Biochemist: A phenylalanine on one of the target's helices marks this site on phosphopantetheine adenylyltransferase from Chloroflexota. We begin with a 68-residue minibinder.

Target: MRVVLGGTFSPLHDGHRALLRYATSQATELVIGVTVNSMVQGKQHPIAPFAERVEGVLDFVRTLTPDLPVTIAPLHDTYGHTVSEDYDLLVVSPETLVGAQRINIKRREAGKPPLRIAEIAWVLAEDGHPISSTRIWAGEIDEYGHLVS

Starting binder: SEKRLRVDFNQLKKLEDAGDDNIDVLEYVVQAAGRLRRRAAREGNTKYARLFADLYAKFSRRLRRRLQ

In silico complex, binder last:
């Protein structure tokens, strides 16, 4: 079971952890796409160095399954290797579902079978709204969705 | 443990095999290999300490060339 997901993971928060927990529970091999810093220079908030983001994601995955084979796939573009390589499952959030559907359109154009998609529901903050990196950067919530007072 | 050292080594090896020369990637491998070399040495695992040292040296040279 080769499972793939991707993201920026900066800062790592409980929304990311929900995706990673599900992906890890399904995988015998996990591929994690992580954006290189040149890909995310236009973000509206600071992005930690690539090495720090990778270490944070790997540290979390290893608390769940210390021996799971993991491949870090540096992302230089939105799709990475998801059009060209075979994966059993692509794990997405509601925010990234449209991108996953575009991947499957491109795979069909290339004569490849579609990836199976698992959409993981939003993780909500205490106020009932989704946890997001932008809200954390703005000082509204912490990485667990607690309101900052 | 040696099993975790093996998984961590294989992850870095896959990045080496991919041949990605992006500075962010090279910096990650240098930092990770250095840390894992020290961890392997503390655990008395000379095999993986040597394997991580080799990765560290190789990627440090690649990084230096990219920064020129």
């Amino acid at each position: 079971m080769r499972v793939v997901l991707g993201g920026t993971f900066s800062p790592l928060h409980d929304g990311h952890r929900a995706l990673l927990r599900y992906a890890t529970s399904q995988a015998t091999e996990l591929v994690i796409g992580v954006t290189v810093n040149s890909m995310v220079q236009g973000k509206q908030h600071p992005i930690a160095p690539f090495a720090e983001r990778v270490e944070g994601v790997l540290d979390f995955v290893r608390t769940l399954t210390p021996d799971l084979p993991v491949t870090i796939a540096p992302l230089h573009d939105t799709y990475g290797h998801t059009v060209s390589e075979d994966y059993d499952l692509l794990v997405v959030s509601p925010e990234t579902l449209v991108g996953a559907q575009r991947i499957n359109i491109k795979r069909r154009e290339a004569g490849k079978p579609p990836l199976r998609i698992a959409e993981i529901a939003w993780v909500l903050a205490e106020d009932g709204h989704p946890i997001s990196s932008t809200r954390i950067w703005a000082g509204e919530i912490d990485e667990y969705g607690h309101l900052v007072s | 443990s040696e099993k975790r050292l093996r998984v961590d080594f294989n992850q870095l090896k896959k990045l080496e095999d991919a041949g990605d020369d992006n500075i962010d990637v090279l910096e990650y491998v240098v930092q990770a290999a250095g840390r894992l070399r020290r961890r392997a040495a503390r655990e008395g695992n000379t095999k993986y300490a040597r394997l991580f040292a080799d990765l560290y040296a190789k990627f440090s040279r690649r990084l230096r060339r990219r920064l020129q």

Structural biologist: That residue is the target's Phe50, and the binder's first two helices lie across it and a neighboring strand. All structures and outcomes here come from a prediction model, so real binding may differ.

Biochemist: What does the binder mutation Ala57Glu do?

Structural biologist: The calculation shows no real preference, so the start remains the working design. This position on the binder's third helix makes no lasting target contact with either side chain.

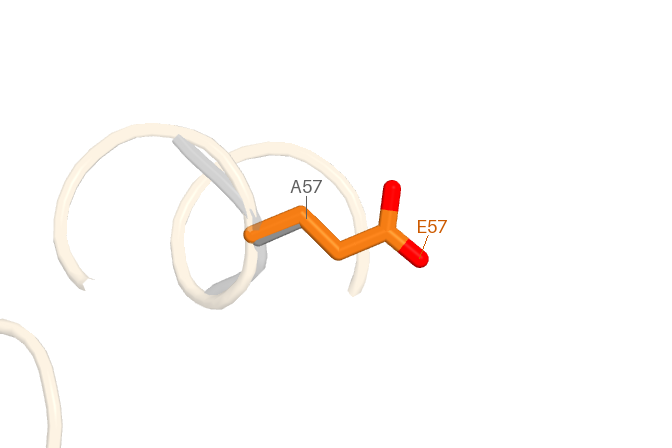
Ala57Glu, with no target residue near enough to draw; close-ups show old side chains in gray, new ones in orange and target residues in blue. Dashes in these pictures mark polar contacts in a single prediction; some don't hold up in repeat predictions, and the text doesn't count them.

Biochemist: How about Leu15Ile with Val25Leu?

Structural biologist: The pair is expected to give a weaker binder. Leu15, on the first helix, rests against the target's Pro74, whereas isoleucine only grazes target Ile72. On the second helix, Leu25 keeps valine's contacts with target Phe50 and Pro74. The binder's Lys14 also loses a hydrogen bond, though Asp24 gains one. Isoleucine's branching may fit poorly, but either mutation could be responsible.

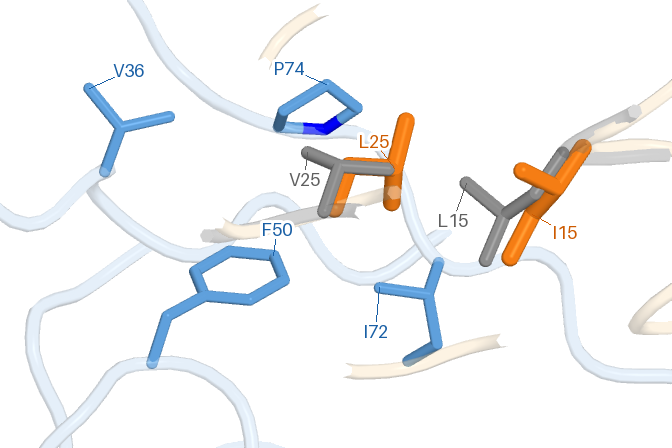
Leu15Ile and Val25Leu beside target Val36, Phe50, Ile72 and Pro74.

Biochemist: And Tyr28Phe, on the second helix?

Structural biologist: That variant is much less likely to bind, by the model. Both rings lie against the target's Phe50, Ala51, Val54 and Glu55. Only a hydroxyl is removed, and the contacts don't explain the drop.

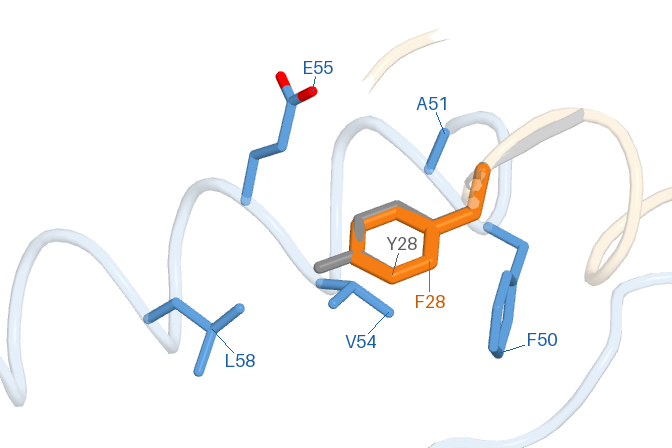
Tyr28Phe with target Phe50, Ala51, Val54, Glu55 and Leu58.

Biochemist: What happens with Lys14His?

Structural biologist: It is expected to bind about as well, and lysine stays. Histidine still touches Thr71 on the target's strand but lacks lysine's hydrogen bond to it, suggesting that bond contributes little.

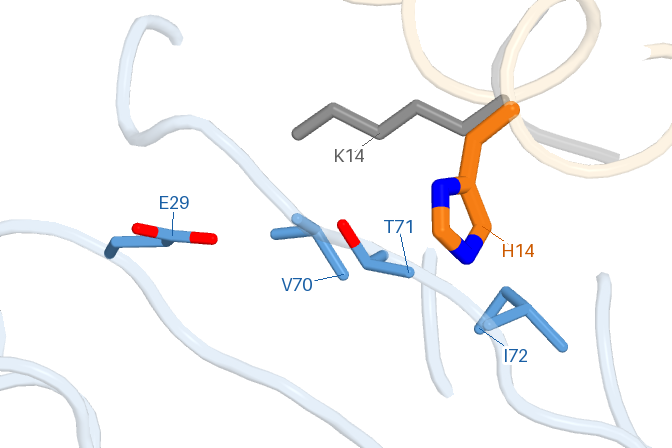
Lys14His near target Glu29, Val70, Thr71 and Ile72.

Biochemist: What about Gln11Met, on the first helix?

Structural biologist: The calculation favors it, and it becomes the working design. Glutamine touches only the target's Ile72, while methionine also reaches Leu58 and Val70. A flexible, nonpolar chain probably suits this hydrophobic patch better than an amide does. The binder's Leu15 now meets Ile72 too, and Lys14 gains a salt bridge to target Glu29.

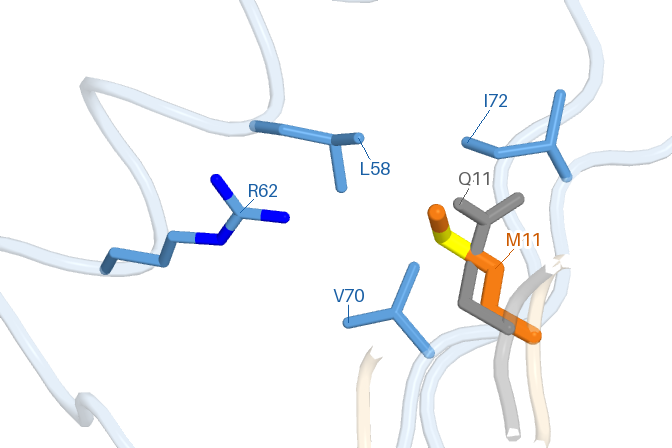
Gln11Met among target Leu58, Arg62, Val70 and Ile72.

Biochemist: Then Arg4Ala together with Met11Leu?

Structural biologist: Binding is about equally likely, by the model, so neither is kept. Leucine covers the same three target residues as methionine. Alanine removes a positive charge beside the target's Arg62 and just brushes the Pro66 and Asp67 loop. Meanwhile, the new contacts of binder Lys14 and Leu15 disappear.

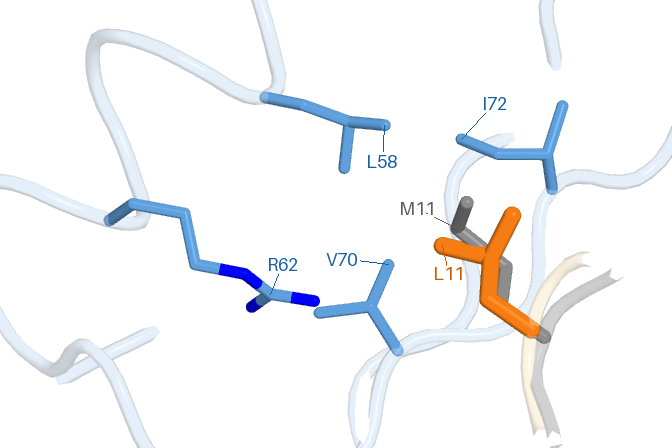
Met11Leu with target Leu58, Arg62, Val70 and Ile72.

Biochemist: How does Asp8Lys fare?

Structural biologist: It is expected to be a much weaker binder. Asp8, on the first helix, forms a salt bridge with the target's Arg62. Lysine puts two positive charges together instead, and binder Met11 loses contact with target Val70. Trading attraction for repulsion is the likely cause.

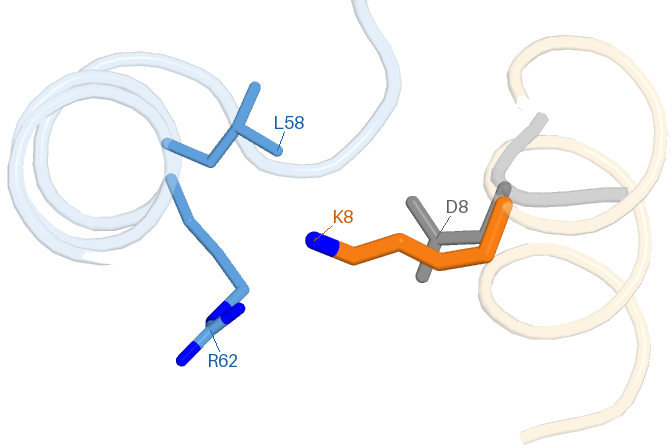
Asp8Lys next to target Leu58 and Arg62.

Biochemist: And Leu15Gly?

Structural biologist: The calculation strongly disfavors it. Leucine spans the target's Ile72 and Pro74, but glycine has no side chain to cover them, and binder Met11 slips off Ile72 as well. Glycine may also loosen the helix.

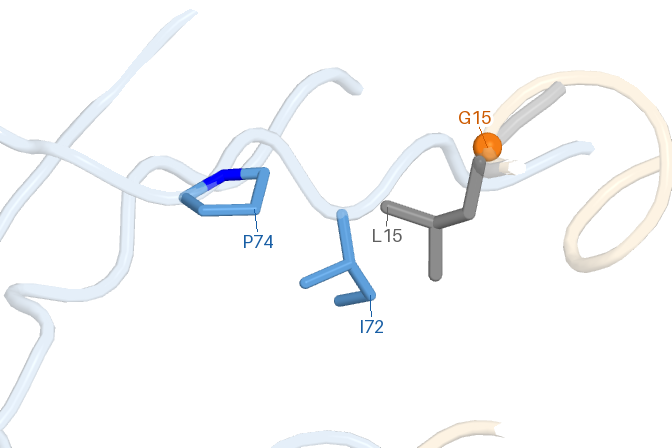
Leu15Gly opposite target Ile72 and Pro74.

Biochemist: What does Ala57Glu do now that Met11 is present?

Structural biologist: Expected binding is again essentially unchanged, and alanine stays. Neither residue engages the target.

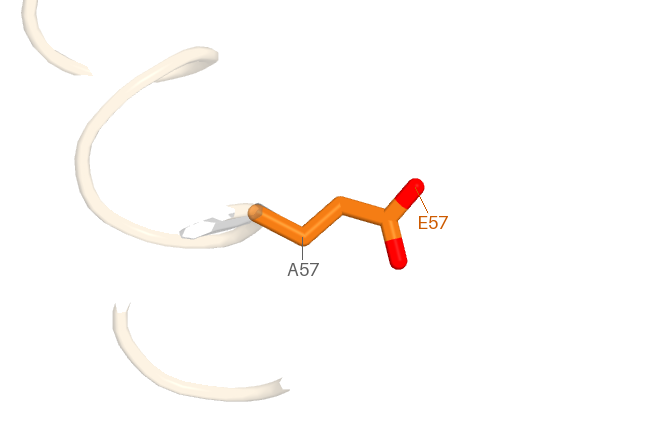
Ala57Glu, with no target residue within drawing range.

Biochemist: What about a trial combining Lys14Arg and Leu15Tyr?

Structural biologist: By the model, that design is far less likely to bind. Arginine keeps the salt bridge to target Glu29 and the hydrogen bond to Thr71, but approaches the target's positively charged Arg2. Tyrosine touches target Pro74 and hydrogen-bonds to Ile72's backbone instead of packing against that residue. Binder Met11 also loses Ile72, and Val7 loses target Asp67. Repulsion and poorer packing are both plausible, and this trial cannot separate them.

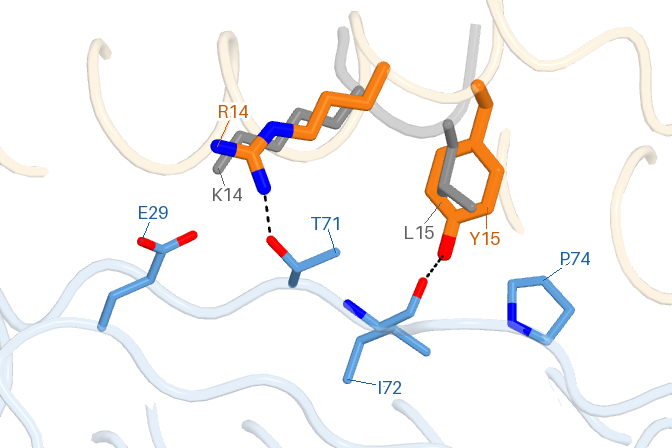
Lys14Arg and Leu15Tyr with target Glu29, Thr71, Ile72 and Pro74.

Biochemist: And Asp24Asn with Tyr28Gln?

Structural biologist: These are heavily disfavored by the calculation, which cannot place the binder reliably. In the working design, Asp24 on the second helix hydrogen-bonds to the backbone of target Asn37 and touches Phe50, while Tyr28 covers target Phe50, Ala51 and Val54. Losing the charge, the ring or both may unseat this helix, but the new contacts are unknown.

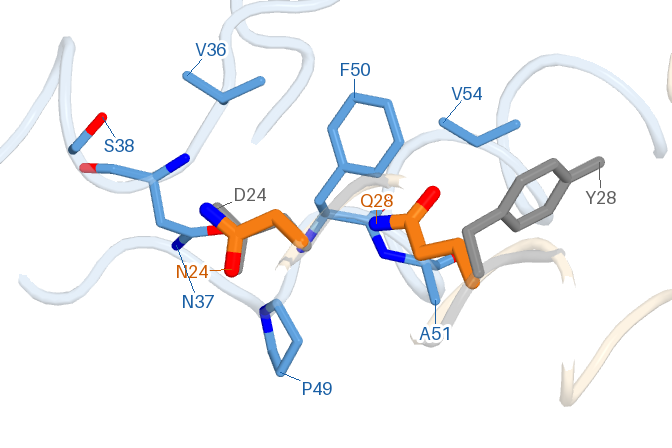
Asp24Asn and Tyr28Gln laid onto the earlier design's pose, near target Asn37, Phe50, Ala51 and Val54.

Biochemist: How do Lys3Ala and Tyr28His turn out?

Structural biologist: A far weaker binder is expected. Lys3, early in the first helix, leans on the target's Asp67, which alanine hardly reaches. Histidine retains tyrosine's three target partners, though its smaller, more polar ring may cover them less well. Neither mutation can be singled out.

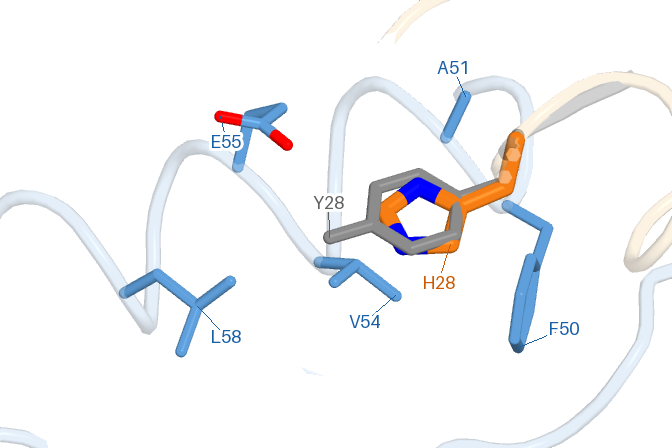
Tyr28His against target Phe50, Ala51, Val54, Glu55 and Leu58.

Biochemist: What about Asp20Tyr, in the loop between the first two helices?

Structural biologist: It is less likely to bind, by the model. Aspartate's hydrogen bond to the target's His76 gives way to a ring lying against Pro74 and His76, and binder Leu15 loses target Ile72. The added packing apparently doesn't repay those losses.

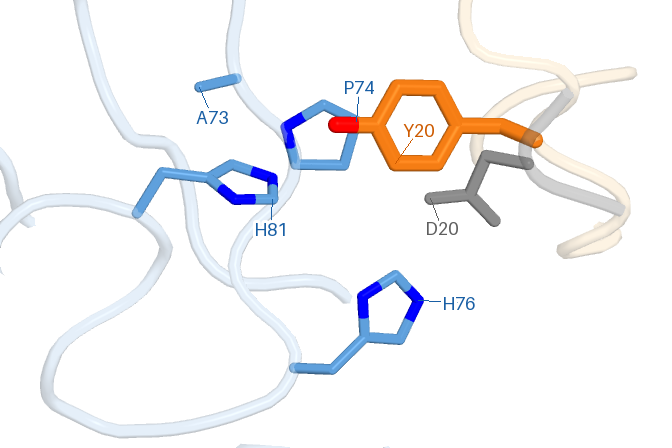
Asp20Tyr near target Ala73, Pro74, His76 and His81.

Biochemist: And Tyr28Trp?

Structural biologist: The calculation rates it about level, so tyrosine stays. Tryptophan keeps the existing contacts, extends to target Ile72 and Glu55, and hydrogen-bonds to the latter. However, binder Leu15 loses Ile72, which may offset the gain.

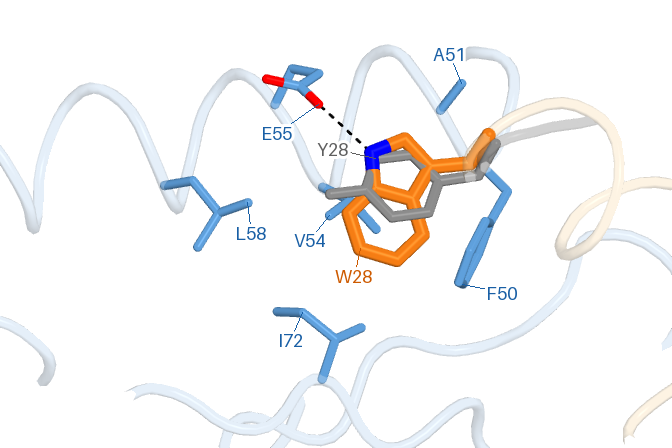
Tyr28Trp with target Phe50, Ala51, Val54, Glu55, Leu58 and Ile72.

Biochemist: What does Arg4Ala do alone?

Structural biologist: Expected binding hardly moves, and arginine is retained. Alanine skims the target's Pro66 and Asp67, giving up both the packing and the like-charge encounter with Arg62. Those effects may cancel, or both may be small.

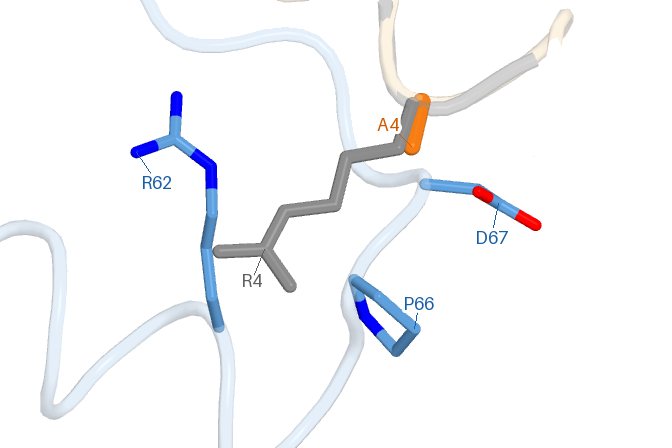
Arg4Ala beside target Arg62, Pro66 and Asp67.

Biochemist: How about Asp8Glu with Tyr28Phe?

Structural biologist: This is expected to be a stronger binder, and both mutations enter the working design. Glutamate preserves the salt bridge to target Arg62 with a longer side chain. Phenylalanine keeps target Phe50, Ala51 and Val54 and adds Glu55 and Leu58.

Biochemist: Yet Tyr28Phe alone was strongly disfavored.

Structural biologist: Yes, in a binder with Asp8 and Gln11. Glu8 or Met11 may let the ring settle differently, but no trial isolates either new mutation in this background.

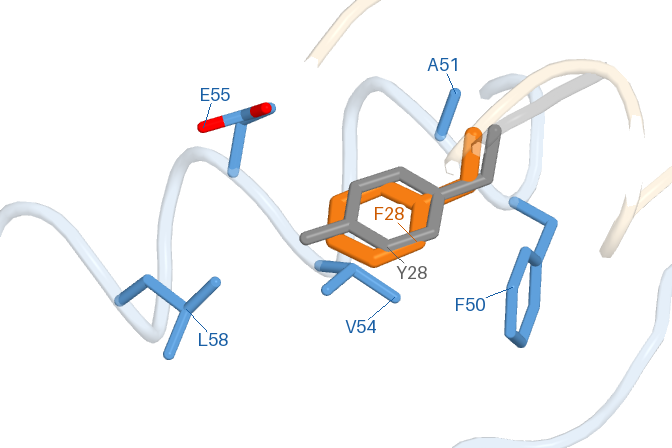
Tyr28Phe amid target Phe50, Ala51, Val54, Glu55 and Leu58.

Biochemist: And Leu15Glu?

Structural biologist: The calculation disfavors it, so leucine stays. Glutamate makes only glancing contact with the target's Ile72 and Pro74, although binder Phe28 now reaches Ile72. A charged group probably suits that nonpolar surface poorly.

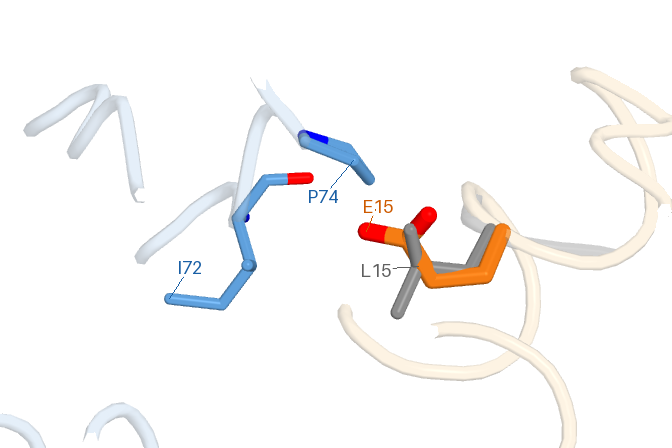
Leu15Glu facing target Ile72 and Pro74.

Biochemist: Which design is best overall?

Structural biologist: The one carrying Asp8Glu, Gln11Met and Tyr28Phe. It is expected to be a much stronger binder than the start, and its interface is predicted with confidence.

Final binder: SEKRLRVEFNMLKKLEDAGDDNIDVLEFVVQAAGRLRRRAAREGNTKYARLFADLYAKFSRRLRRRLQ

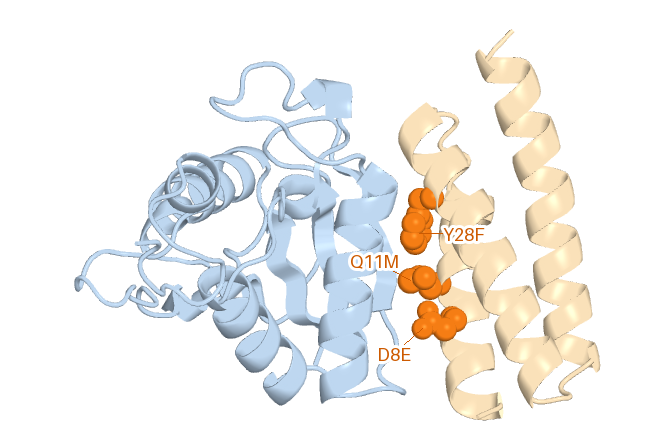
The final complex, with the target pale blue, the binder pale orange and side chains that differ from the start as orange spheres.

Biochemist: So what does this target want from a binder?

Structural biologist: The predictions favor a hydrophobic core with polar contacts around it. Binder position 11 suits methionine, or apparently leucine, against target Leu58 and Ile72. Position 15 suits leucine across target Ile72 and Pro74. Position 28 suits a large aromatic ring over target Phe50, Ala51 and Val54, with the choice of ring seemingly depending on the rest of the binder.

Around that core, they favor an acid at binder position 8 facing target Arg62, and Asp20 bonding to target His76. Binder Asp24 and Val25 also meet target Phe50, though neither is varied alone. Binder positions 4 and 57 tolerate the changes tried, and 14 accepts histidine.

They argue against lysine at 8, glycine or glutamate at 15 and tyrosine at 20. Smaller polar residues at 28, and isoleucine or tyrosine at 15, also look risky, although those appear only in paired mutations.